# Minibinder variants against a Burkholderiales DUF4287 protein

A loop tryptophan is the most distinctive residue of this site on the DUF4287 domain-containing protein from Burkholderiales. The site combines its loop, a second nonpolar loop and one face of a helix. All structures and outcomes here are computational predictions, and none has been tested experimentally.

Target sequence: MTFEAYIKTIREKTGKGPLEFFDEAVAAGALLPGTKTMQFVDWLKARSGLGHGHAMAVWEAFKREGWVPLQAGGRDASKTASKTKGGRA

Starting minibinder: SPKFQFLQSKIFKMIDSAIDLIERGHGKSKAEVIEDVETYYTISLVYLKRKEKAVAEGKEKGVTKEDIRNLERIRKGLKKLKKMLDEFKAQ

In the starting design, binder helix 1 lies against D23, V26 and A27 of the target helix. Binder helix 2 meets L19, F22 and D23 of that helix and extends over target loop residues L31, P33, W67 and P69. Each variant is made from, and compared with, the current lead, which is initially the starting design. All substitutions are in the binder.

1. Y40F, in helix 2, is predicted to weaken binding sharply. The tyrosine rests against target P33, whereas the phenylalanine variant cannot be placed reliably on the target. Only a hydroxyl is removed, which suggests that this group matters, although the contacts do not show why.

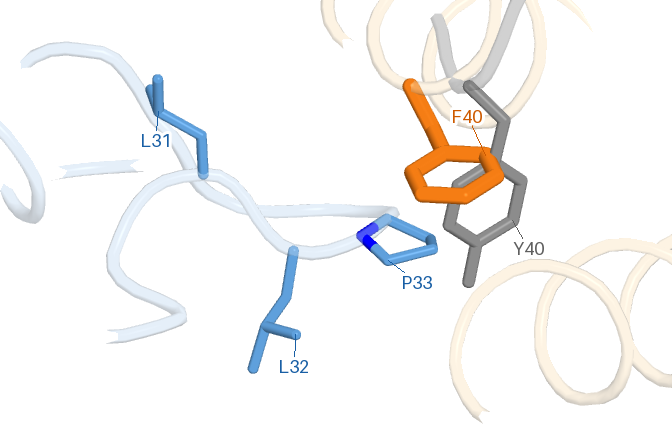
Y40F, with the old side chain in gray, the new one in orange, and target L31, L32 and P33 in blue. Each close-up shows one of several predicted models, with close polar atoms joined by dashes; the description keeps to bonds found in a majority of the models.

2. With Y47F, in helix 2, predicted affinity increases, and the variant becomes the current lead. The tyrosine grazes target D23, while the phenylalanine grazes target F22. A ring without a hydroxyl may suit that nonpolar neighbor better, though both contacts are faint.

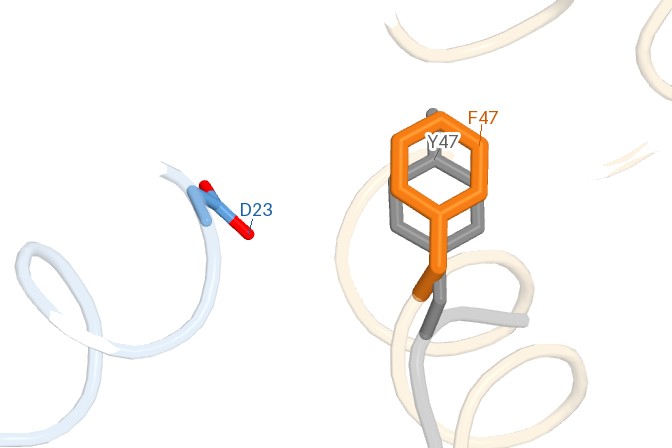
Y47F beside target D23.

3. K10M, in helix 1, underperforms in silico. The lysine lies against target A27, but methionine only brushes target V26. Looser packing or the missing positive charge could be responsible.

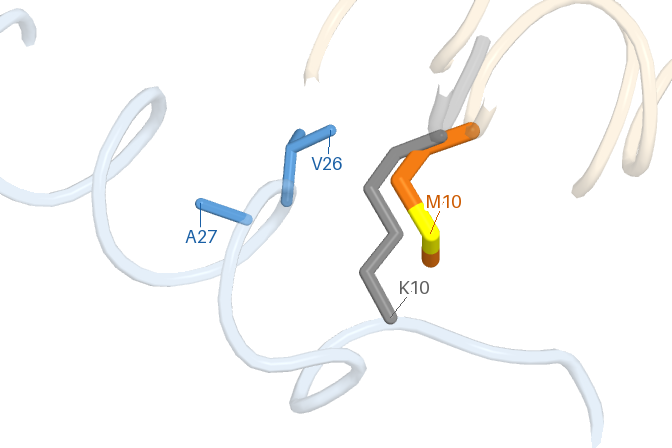
K10M with target V26 and A27.

4. Together, L7V in helix 1 and I43M in helix 2 are predicted to be strongly deleterious. In the lead, L7 covers target D23, V26 and A27, and I43 meets target F22 and L31. The variant gives no dependable binding mode. Both nonpolar contacts are reshaped at once, so neither substitution can be blamed alone.

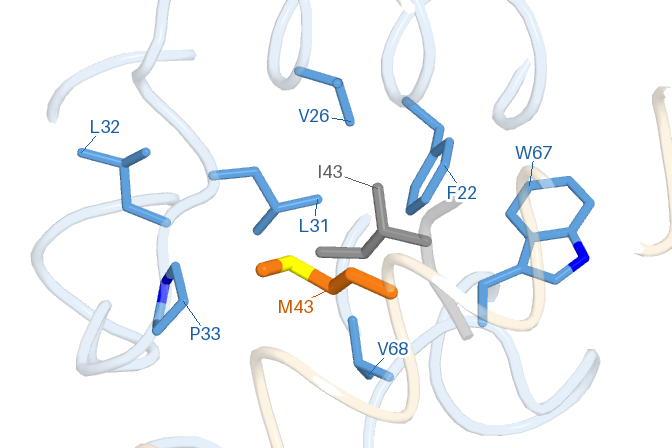
I43M among target residues including F22, L31 and W67.

5. Predicted affinity decreases steeply when L7S and K10R are combined in helix 1. The arginine contacts target A27 and G29 and hydrogen-bonds to the A27 backbone, while serine retains only a trace of the leucine's packing, at A27. Lost nonpolar coverage plausibly outweighs the new bond, but the two effects are not separated.

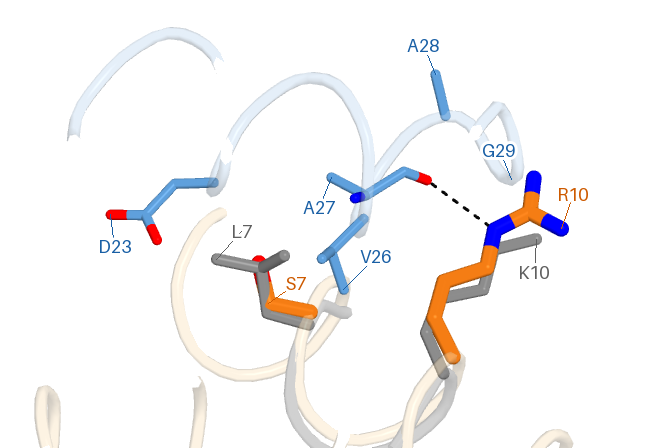
L7S and K10R with target D23, V26, A27, A28 and G29.

6. F47G is predicted to weaken binding greatly. The ring makes only marginal contact with target F22, yet without it the binder's placement becomes uncertain. Glycine removes bulk and favors helices poorly, so the cost may lie in the stability of binder helix 2.

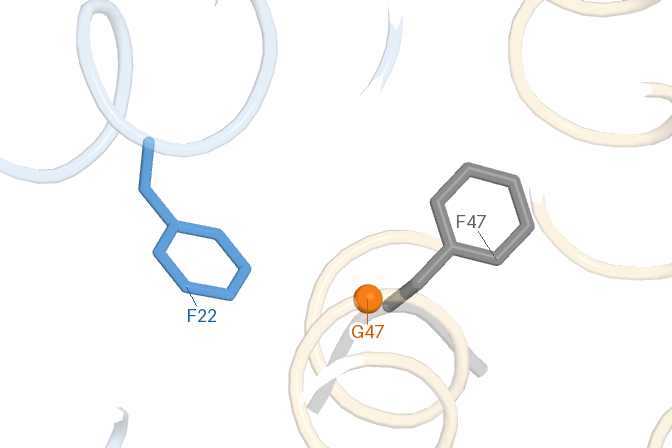
F47G near target F22.

7. The I43W variant underperforms the current lead in silico by a wide margin. Isoleucine fits against target F22 and L31, and no convincing complex emerges with tryptophan. The space between the target's helix and loop is probably too tight for an indole ring.

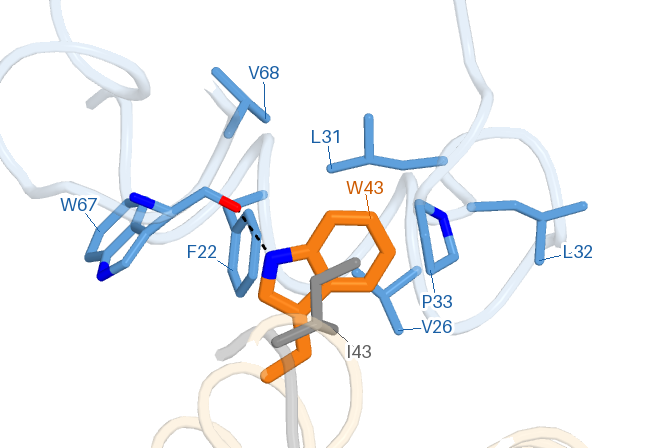
I43W with surrounding target residues, including F22, V26 and L31.

8. Y40F, now on the lead carrying F47, is again predicted to be highly deleterious. The tyrosine's contact with target P33 gives way to an ill-defined complex, so the apparent need for its hydroxyl holds in both backgrounds.

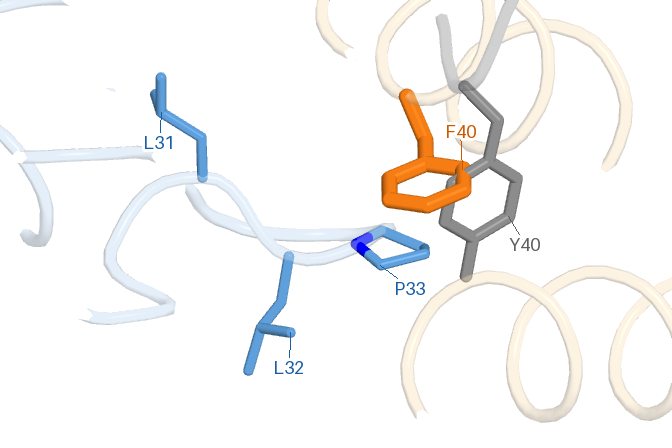
Y40F next to target L31, L32 and P33.

9. T39M, in helix 2, is predicted to strengthen binding and is carried forward. Threonine reaches target P33 and P69, and methionine keeps these while adding L31, L32, V68 and A72. Its long, flexible, nonpolar side chain appears to fill the space between the two target loops.

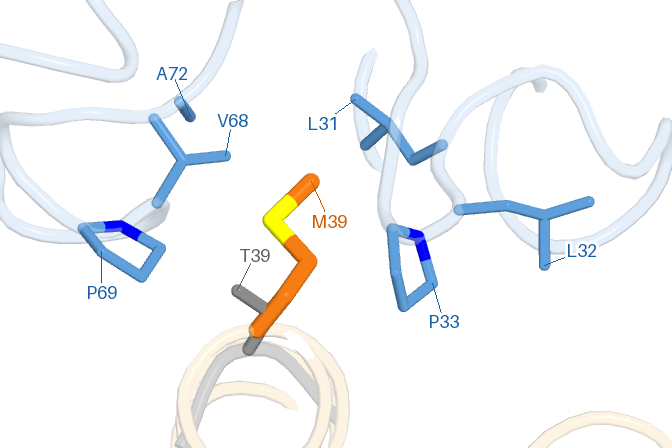
T39M with target L31, L32, P33, V68, P69 and A72.

10. Y40R brings a large decrease in predicted affinity. With arginine replacing the ring that lies on target P33, the binder has no trustworthy placement. Aromatic rings stack well on proline, and a flexible, charged side chain is probably a poor substitute.

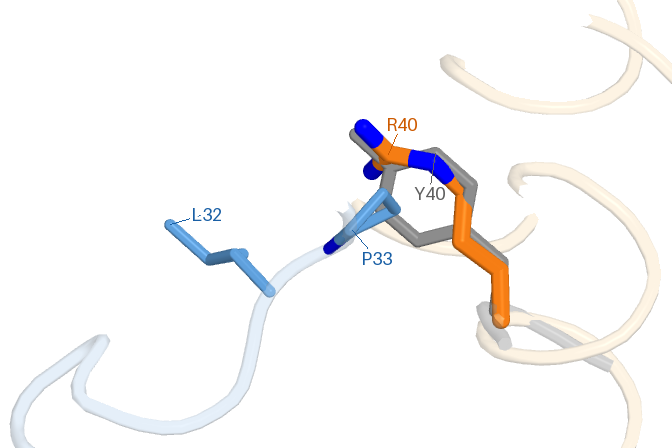
Y40R, laid onto the earlier design's pose, with target L32 and P33.

11. E35N, in helix 2, is predicted to weaken binding severely. The glutamate just reaches target Q71, while asparagine holds no lasting contact. The binder also shifts, and its M39 loses target V68 and A72. This peripheral residue may therefore help position the helix against the loop.

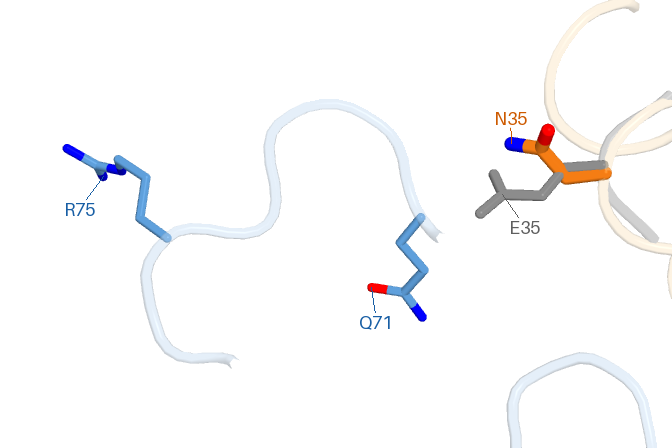
E35N with target Q71 and R75.

12. F6V, in helix 1, outperforms the current lead in silico and replaces it. Valine makes less contact with target A27 than phenylalanine does, but binder P2 now settles against target D23, E24 and A27. The smaller side chain may let the start of the helix approach more closely.

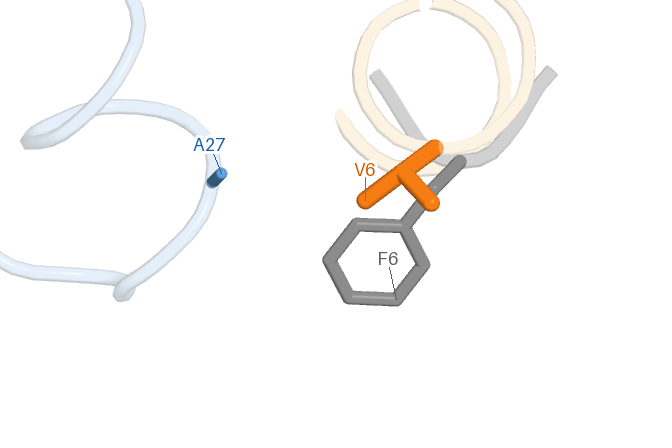
F6V beside target A27.

13. K10D is predicted to be deleterious. The lysine in this lead lies along target V26 and A27, whereas aspartate scarcely reaches A27, and binder P2 loses its contacts too. As methionine also fares worse here, a long, positively charged side chain seems to be preferred.

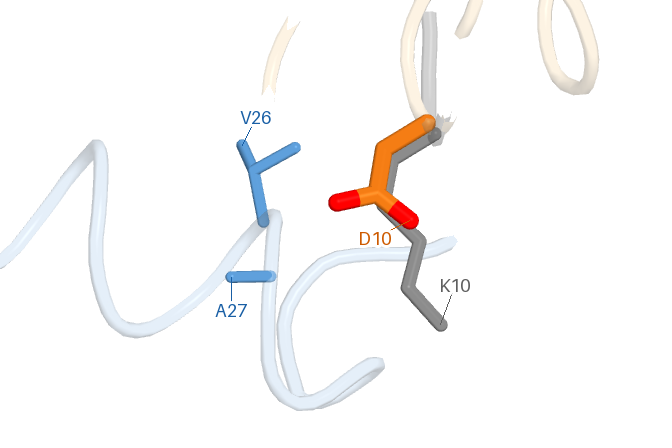
K10D with target V26 and A27.

14. With T42F, in helix 2, predicted affinity decreases markedly. Threonine sits against target W67, V68 and P69, and phenylalanine keeps the latter pair but loses W67. The ring is probably too bulky to nestle against this loop in the same way.

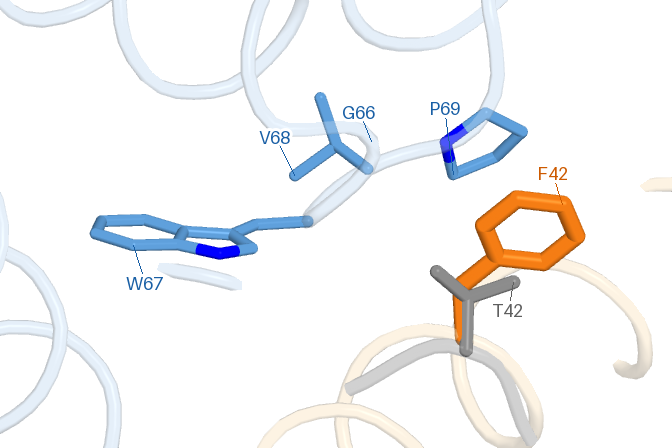
T42F with target G66, W67, V68 and P69.

15. V46F, in helix 2, is predicted to be neutral and is not kept. Phenylalanine preserves the valine's contacts with target F22 and W67 and adds L19. There seems to be room for a ring, but the extra contact brings no evident benefit.

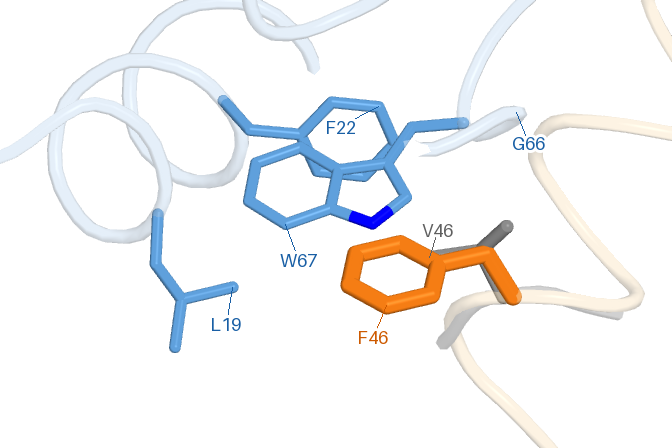
V46F with target L19, F22, G66 and W67.

16. Combining I43V and V46A is predicted to be beneficial, and both enter the current lead. The smaller residues keep their target partners, F22 and L31 for V43, and F22 and W67 for A46. Elsewhere, binder I11 regains contact with target V26, and binder K51 forms a salt bridge with target D23. Less bulk may let the helices seat better, though neither substitution can be credited individually.

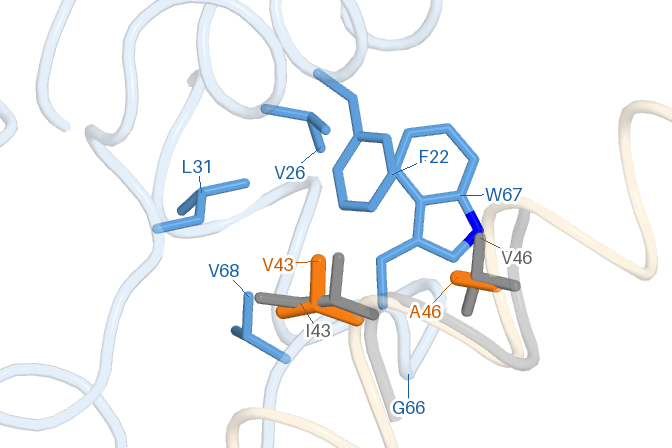
I43V and V46A amid target residues including F22, L31 and W67.

17. K3L, in helix 1, leaves predicted affinity essentially unchanged, so the lead keeps K3. Lysine has no persistent target contact, and leucine merely skims target A27, probably burying too little surface to matter.

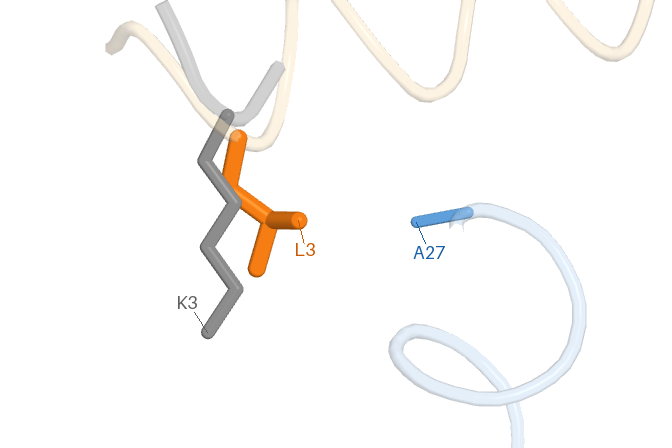
K3L near target A27.

18. D36Q, in helix 2, performs on a par with the current lead in silico and is not adopted. Both side chains lean on target P33, which suggests that this contact does not require a negative charge.

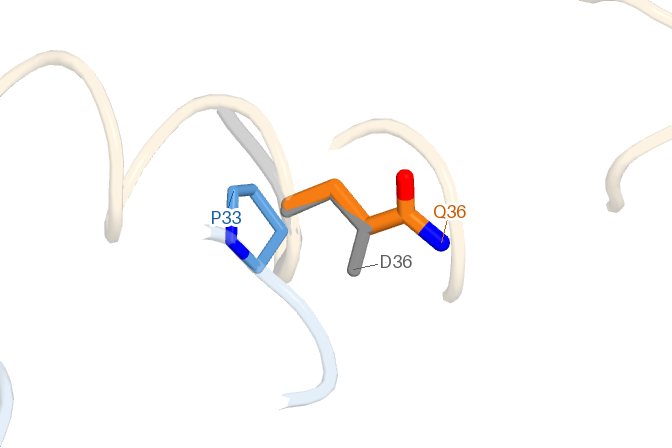
D36Q beside target P33.

19. The helix 1 substitution M14Q is predicted to be neutral, and M14 stays. Glutamine contacts target L32 just as methionine does. Their similar length may count for more here than their different polarity.

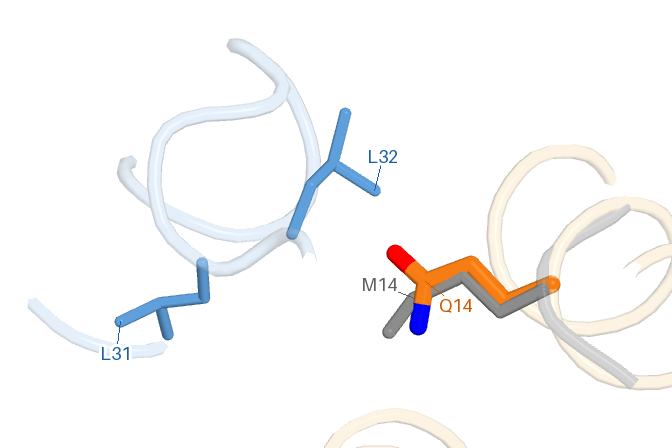
M14Q with target L31 and L32.

The best design overall is variant 16, which carries F6V, T39M, I43V, V46A and Y47F. It far outperforms the starting design in silico, and its interface is predicted with confidence.

Final sequence: SPKFQVLQSKIFKMIDSAIDLIERGHGKSKAEVIEDVEMYYTVSLAFLKRKEKAVAEGKEKGVTKEDIRNLERIRKGLKKLKKMLDEFKAQ

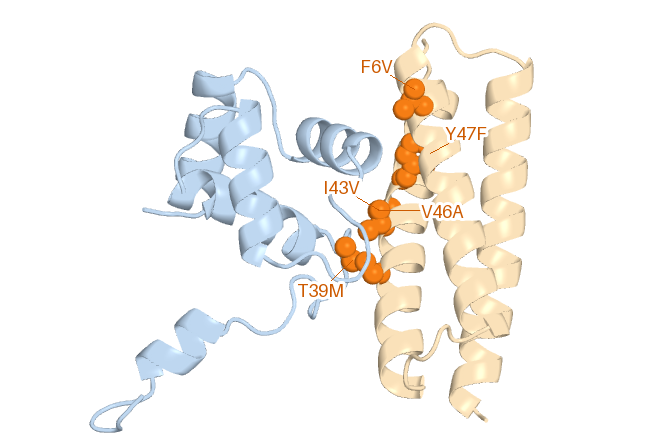
The final complex, with the target in pale blue, the binder in pale orange, and side chains that differ from the start as orange spheres.

Against this target, the predictions favor a largely nonpolar face with carefully sized side chains. On binder helix 2, they favor a long, flexible methionine at 39 to span the target loops, tyrosine at 40 against target P33, and a compact threonine at 42 beside target W67. Small nonpolar residues at 43 and 46 do well as a pair around target F22, with phenylalanine nearby at 47. Binder R50 and K51 supply positive charge for target D23, and glutamate is preferred over asparagine at 35.

On binder helix 1, L7 and I11 provide nonpolar cover for the target helix, with valine favored at 6 and lysine at 10. Binder positions 3, 14 and 36 tolerate the alternatives tried. The predictions argue against large rings at 42 or 43, phenylalanine or arginine at 40, glycine at 47, and removing the charge at 10. Shortening L7 also looks risky, although it is only tested alongside other substitutions.